Mutating a nanobody against a bacterial GYD domain protein

A glycine near the end of a helix leaves a spot with no side chain on this bacterial GYD domain-containing protein, beside a phenylalanine and one turn from a methionine. Charged and polar residues line the rest of that helix.

Target sequence: MATYVILAKFTDQGIKTVKNTPKRAAQVAEMATGFGCKVTNVYWTLGEYDVVVTLDAPDDQSLCALGMAIGAQGNVHTQTLRAFTKDEIGAIVAKLP

Starting nanobody (VHH): QVQLVESGGGLVQAGGSLKVSCAASGRTLSDLYYAWFRQAPGKEREFVSGIFFNGFALYADSVKGRFTISRDNTKNTVSLQMDSLKPEDTAVYYCAALDLSEAESDEYANIFYWGQGTQVTVSS

Predicted structure:
Amino acid sequence: MATYVILAKFTDQGIKTVKNTPKRAAQVAEMATGFGCKVTNVYWTLGEYDVVVTLDAPDDQSLCALGMAIGAQGNVHTQTLRAFTKDEIGAIVAKLP
Amino acid sequence: QVQLVESGGGLVQAGGSLKVSCAASGRTLSDLYYAWFRQAPGKEREFVSGIFFNGFALYADSVKGRFTISRDNTKNTVSLQMDSLKPEDTAVYYCAALDLSEAESDEYANIFYWGQGTQVTVSS
């Protein structure tokens, strides 16, 4: 399992029906389980992005498939970050000379 | 509505093989994404494998290389071939389906249809 962060901006469709955004997030979390992914946190944010999601996925293919399924719903545009936990970054740093 | 019926569960020795199958019926079958989940006693239900209409397959790390998902779109079935079985593979295996073409709904979009499950037991 690897950690990812999804940064989302509402599309016009997404913002016009924004009252549904908490229900949509729950539905996305359920859909994610079927792609082997687990949503760990969802935040609605001020600033450039509207929603920030943290999740775990078994690999990039699974995360990419989920991202395309989310985008195809037409409510958000997403950018995805591959993230490293404290323990993961610690293991990487320990290998540096 | 989609109905899912699993079959093929049973008892098998560690290192053995077993195939579970799932038959789908209902009005919208050709666009479905199928997935297998499993739940061991006292554990959360976990993803095992999934397959898109075109055969593109996803696997959990714990089963990759040992399990193979396949589907027959003419028979509306999905199967999971499980090789090199281990005692930790013991679980109730659930077939699930998702209609990605119906992704937009205010209440129940992205809701999986679930089968009743089939028991797989791997003895040491």

All structures and binding outcomes here were predictions, with no affinity measurements behind them. Numbering runs sequentially along each chain rather than by an antibody scheme. Mutations were always in the nanobody, and the residues they are said to touch belong to the target. Each design was compared with the parent sequence, the best up to that point.

The first design put aspartate in place of Tyr33, valine for Phe52, histidine for Leu58 and aspartate for Glu104. The first three had packed around target Phe35, with Tyr33 also hydrogen bonding to the Gly34 backbone, and Glu104 had bonded to Asn75. Predicted binding was greatly reduced. No reliable complex emerged, probably because so much hydrophobic cover went at once.

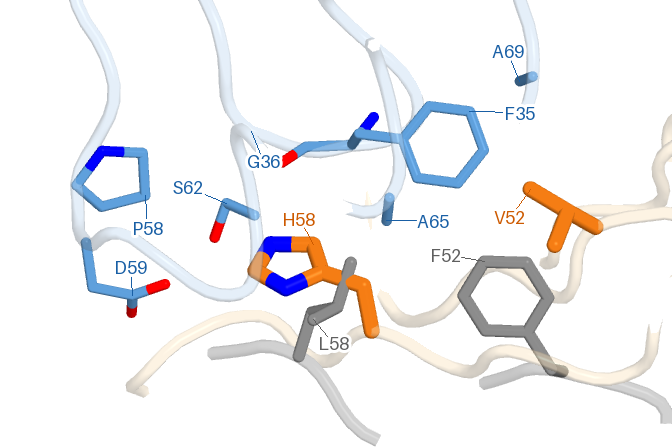
Histidine for Leu58 and valine for Phe52 near target Phe35, Ser62 and Ala65, with old side chains gray, new ones orange and target residues blue. Dashes in these pictures mark polar contacts in a single prediction; the text goes by what most predictions agree on, which may be fewer bonds.

Next came aspartate in place of Leu100, which had grazed Met31 and Phe35, and valine for Asp106, which had brushed Asn20, Lys23 and Gln27. The calculation disfavored the pair. Asp100 found no stable partner, and the nanobody's Asn110 lost its contacts. A charge may have been unwelcome beside that nonpolar patch.

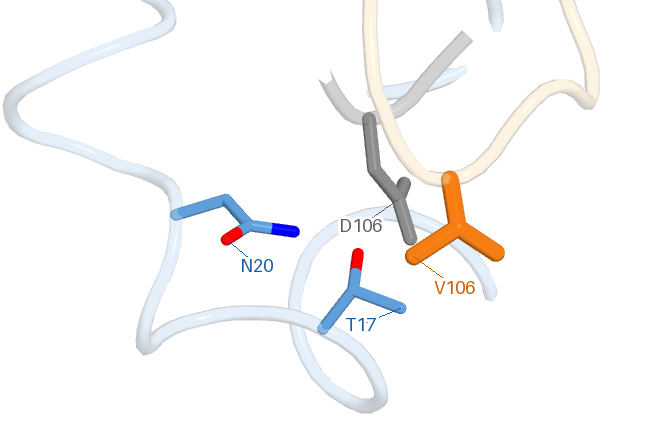
Valine for Asp106 near target Thr17 and Asn20.

Threonine in place of Glu104, the partner of target Asn75, was combined with glutamate for the loosely engaged Asp106. Predicted affinity was lower. Neither new residue held the target, and the nanobody's Phe112 left Glu30, suggesting a loosened CDR3.

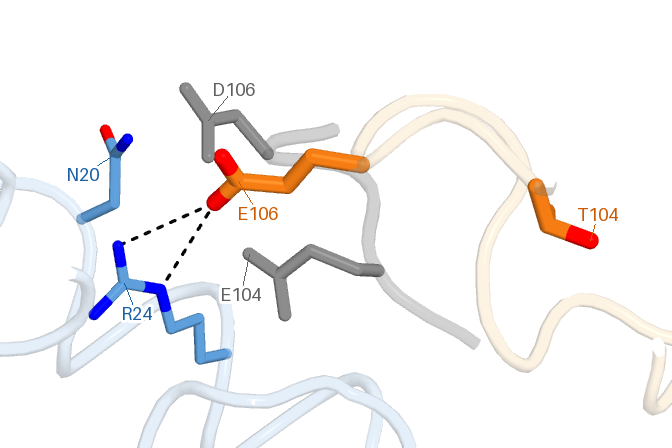
Threonine for Glu104 and glutamate for Asp106 near target Asn20 and Arg24.

Another design carried valine in place of Ser105, methionine for Tyr108, serine for Ala109 and leucine for Phe112. Ser105 and Ala109 had skimmed Gln27, Tyr108 had no lasting contact, and Phe112 had lain against Glu30, Met31 and Gly34. Predicted binding was essentially unchanged. Val105 reached Asn20, Lys23 and Arg24, and Leu112 moved toward Thr33, but losses elsewhere may have offset the gains.

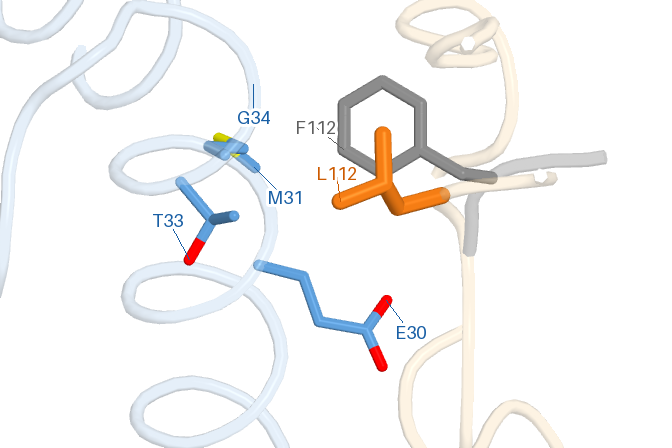
Leucine for Phe112 beside target Glu30, Met31, Thr33 and Gly34.

Tyrosine in place of Phe52 came with tryptophan for Phe56, glutamate for Tyr108 and glycine for Asn110. Phe52 had rested on Phe35 and Ala65, and Phe56 on Gln61. Tyr108 was unengaged, while Asn110 had touched Gln27, Met31 and Gln73. By the model, this design was less likely to bind. Both new rings added hydrogen bonds, but Gly110 kept only faint contact, and its flexibility may have cost more than they supplied.

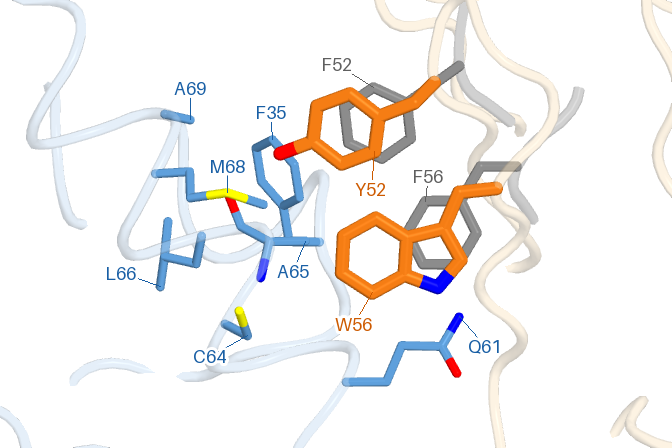
Tyrosine for Phe52 and tryptophan for Phe56 near target Phe35, Gln61 and Ala65.

Isoleucine in place of Tyr108 and leucine for Ile111 changed two residues with no firm hold on the target. Predicted binding improved, and this became the parent sequence. Leu111 settled against Gln27 and Glu30, while Ile108 only grazed Gln27. The leucine plausibly fitted the aliphatic stems of those polar side chains, though neither mutation was tested alone.

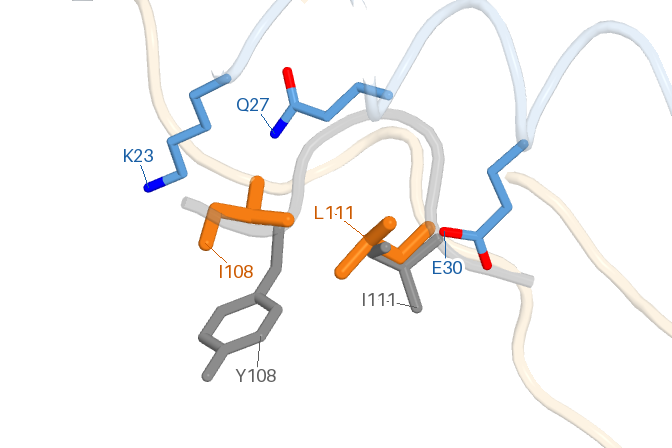
Leucine for Ile111 and isoleucine for Tyr108 near target Lys23, Gln27 and Glu30.

Tryptophan then went in place of Tyr33, with isoleucine for each of Phe56, Leu58 and Phe112. Together the originals had covered the target from Glu30 to Phe35, plus Gln61 and Ser62. The calculation strongly disfavored the set. No dependable binding position was found, hinting that shape mattered as well as hydrophobicity.

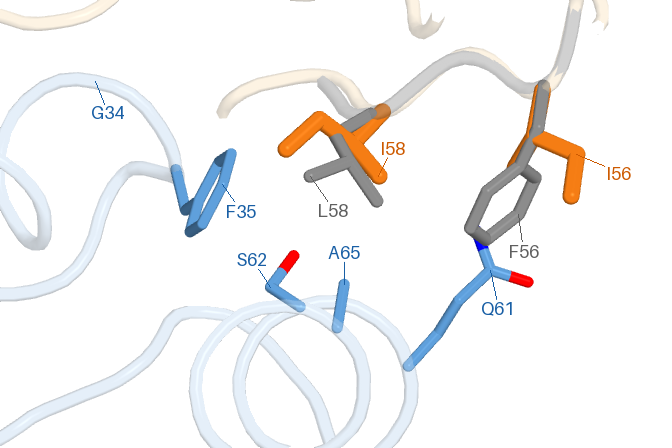
Isoleucine for Leu58 and Phe56, overlaid on the parent complex near target Phe35, Gln61 and Ser62.

Valine in place of Phe52, which lay on Phe35 and Ala65, was paired with isoleucine for Leu98, which lay on Met31. Predicted affinity fell. Val52 seemed too short to reach the target, and Ile98, branching closer to the backbone, merely brushed Met31 and Phe35.

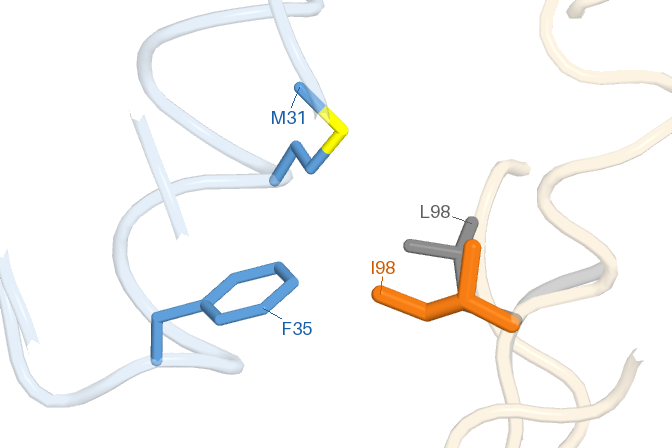
Isoleucine for Leu98 near target Met31 and Phe35.

Isoleucine in place of Leu98 was also tried with tyrosine for Phe56, the neighbor of target Gln61. This was computed to be highly unfavorable. Tyr56 gained a hydrogen bond to Gln61, but Ile98 again made scant contact, and the nanobody's Asp61 lost a bond to the Met1 backbone. These changes did not explain so large a drop.

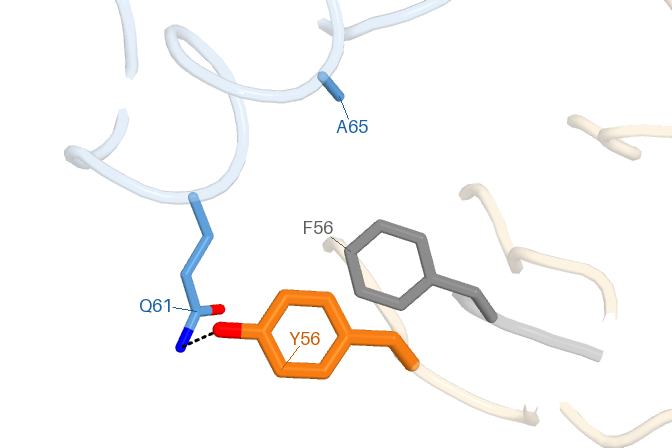
Tyrosine for Phe56 near target Gln61 and Ala65.

Histidine in place of both Tyr33 and Phe112 accompanied asparagine for Asp106 and serine for Ile108. The two rings had flanked target Gly34, and the others had skimmed Asn20 and Gln27, respectively. Predicted binding dropped sharply, leaving no trustworthy complex. Smaller, more polar rings probably covered the glycine poorly.

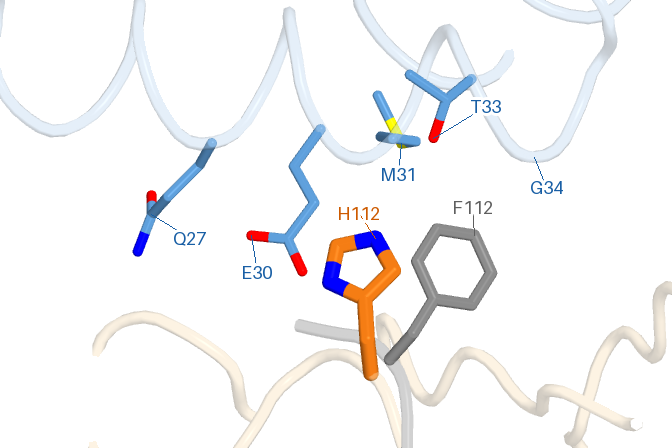
Histidine for Phe112, overlaid on the parent complex near target Glu30, Met31 and Gly34.

A further design had serine in place of Tyr33, proline for Leu98, tyrosine for Asp106 and glycine for Phe112. Asp106 had been marginal, but the others had covered Met31, Gly34 and Phe35. The model found it far less likely to bind and could not place it reliably. Every such failure involved replacing Tyr33, though always alongside other mutations.

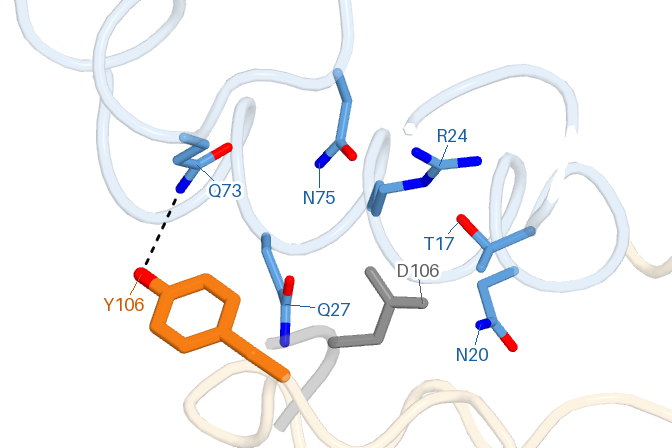
Tyrosine for Asp106 near target Asn20, Arg24 and Asn75.

Tyrosine in place of Asp106, at the fringe by Asn20, was then joined by glycine for Leu111, which had leaned on Gln27 and Glu30. Predicted affinity was much lower. Neither replacement engaged the target and the nanobody shifted, consistent with Leu111 having anchored the loop.

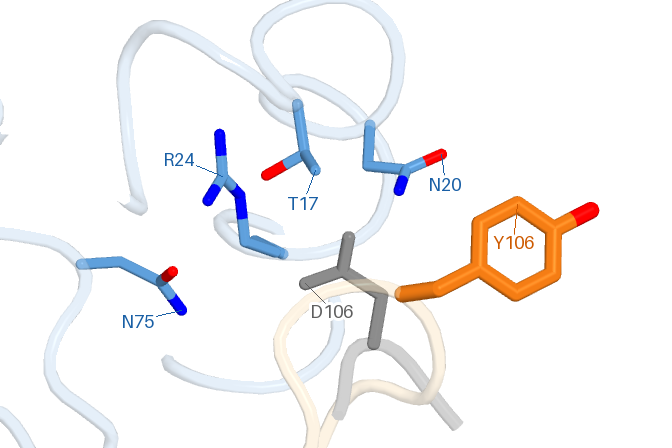
Tyrosine for Asp106 near target Thr17, Asn20 and Arg24.

Phenylalanine in place of Glu104 and serine for Asn110 altered two residues that had no persistent contact in this parent sequence. The calculation favored the design, and both mutations were carried forward. Phe104 packed against Gln27, Val28, Met31 and Gln73, with a backbone hydrogen bond to Gln73, and Ser110 bonded to Glu30. The ring likely filled a partly nonpolar space ill suited to glutamate.

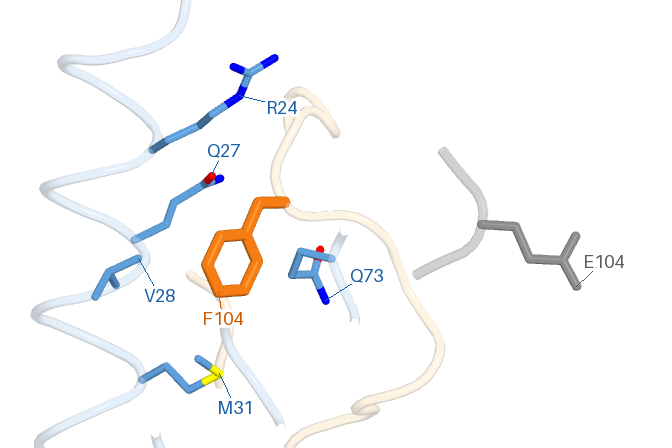
Phenylalanine for Glu104 among target Gln27, Val28, Met31 and Gln73.

Phenylalanine in place of Tyr59, which had grazed Pro58, came with lysine for the unengaged Glu107. Predicted binding hardly moved. Neither gained a contact, as might be expected at the periphery, and the parent sequence stayed.

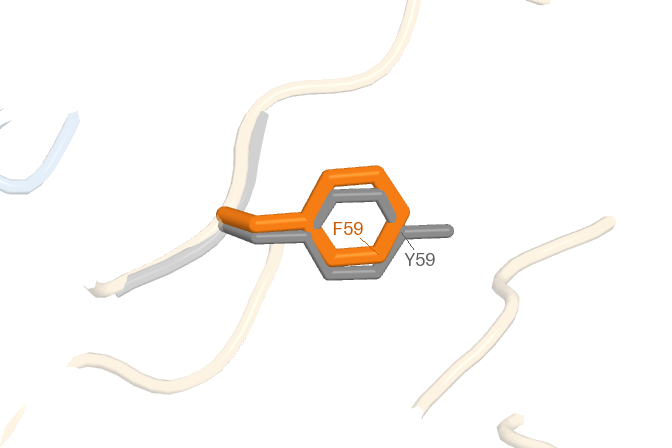
Phenylalanine for Tyr59, with no target residue near enough to draw.

Lysine in place of Glu102, phenylalanine for Ala103, aspartate for Ser105 and isoleucine for Leu111 were tried together. The first two positions had brushed Gln73 and the third Gln27, while Leu111 had gripped Gln27, Glu30 and Met31. Predicted affinity was about the same. Ile111 reproduced the leucine's contacts, so either isomer seemed acceptable here. New contacts with Gln73 and Gln27 brought no net benefit.

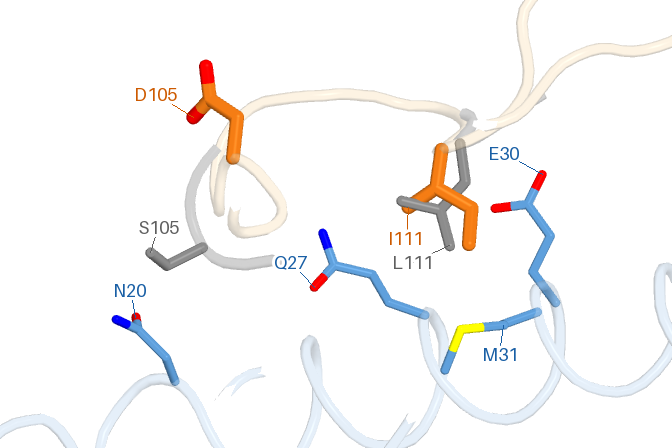
Isoleucine for Leu111 and aspartate for Ser105 near target Gln27, Glu30 and Met31.

Asparagine in place of Ser110 and arginine for Leu111 changed a pair that had both hydrogen bonded to Glu30, the leucine through its backbone. The result was computed to be very unfavorable. Both replacements scarcely reached Glu30, and arginine formed no salt bridge there. Lost nonpolar packing at position 111 was a likely contributor.

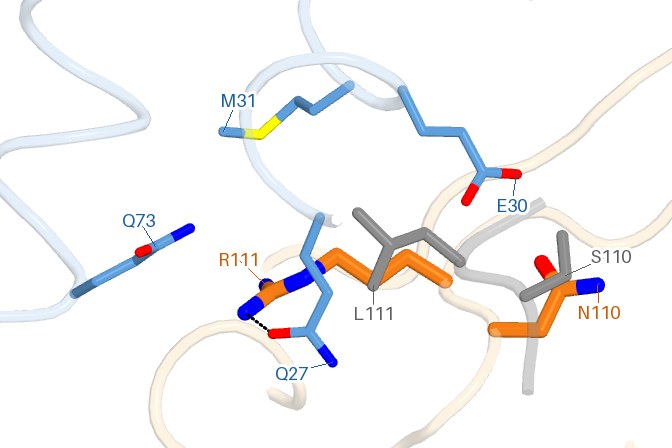
Arginine for Leu111 and asparagine for Ser110 near target Gln27, Glu30 and Gln73.

Phenylalanine in place of Tyr59, aspartate for Ser105 and lysine for Glu107 returned with tyrosine for Ile108. Tyr59 had skimmed Pro58, Ser105 and Ile108 had skimmed Gln27, and Glu107 had been free. Predicted binding was improved, and all four were kept. Asp105 formed a salt bridge with Arg24, and backbone hydrogen bonds linked Asp105 to Lys23 and Lys107 to Lys23 and Gln27. The three repeated mutations had appeared in neutral designs, so the combination, perhaps helped by Tyr108, may have reseated the loop.

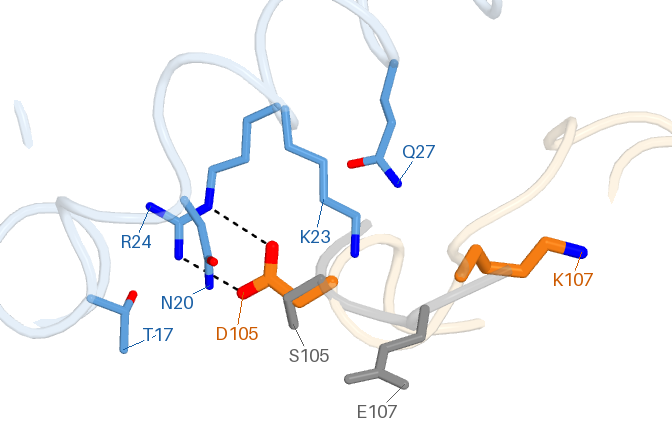
Aspartate for Ser105 and lysine for Glu107 near target Lys23, Arg24 and Gln27.

That design was the best overall, with a confidently modelled interface and far higher predicted affinity than the start.

Final nanobody: QVQLVESGGGLVQAGGSLKVSCAASGRTLSDLYYAWFRQAPGKEREFVSGIFFNGFALFADSVKGRFTISRDNTKNTVSLQMDSLKPEDTAVYYCAALDLSEAFDDKYASLFYWGQGTQVTVSS

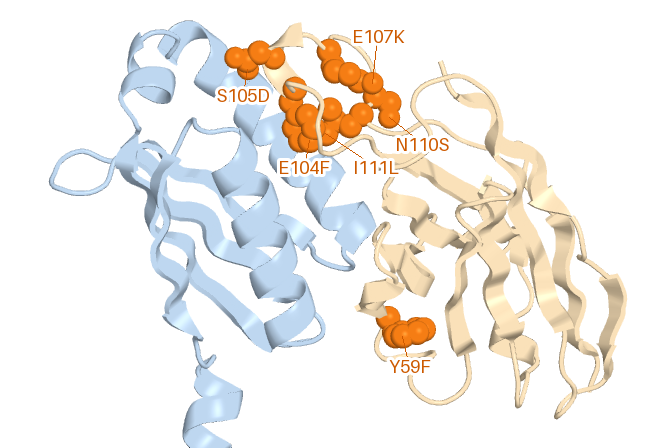
The final complex, with the target pale blue, the nanobody pale orange and mutated side chains as orange spheres.

The predictions favored covering target Met31, Gly34 and Phe35 with the nanobody's aromatic Tyr33, Phe37, Phe47, Phe52 and Phe112, supported by Leu58, Leu98 and Leu100. Along the helix they favored an aromatic ring at nanobody position 104, a small hydrogen bond donor at 110, leucine or isoleucine at 111, and, in the right loop context, an aspartate at 105 facing target Arg24. Designs that shrank the core residues, made them polar, or put glycine or arginine at 111 were disfavored, and extra hydrogen bonds did not make up for lost packing.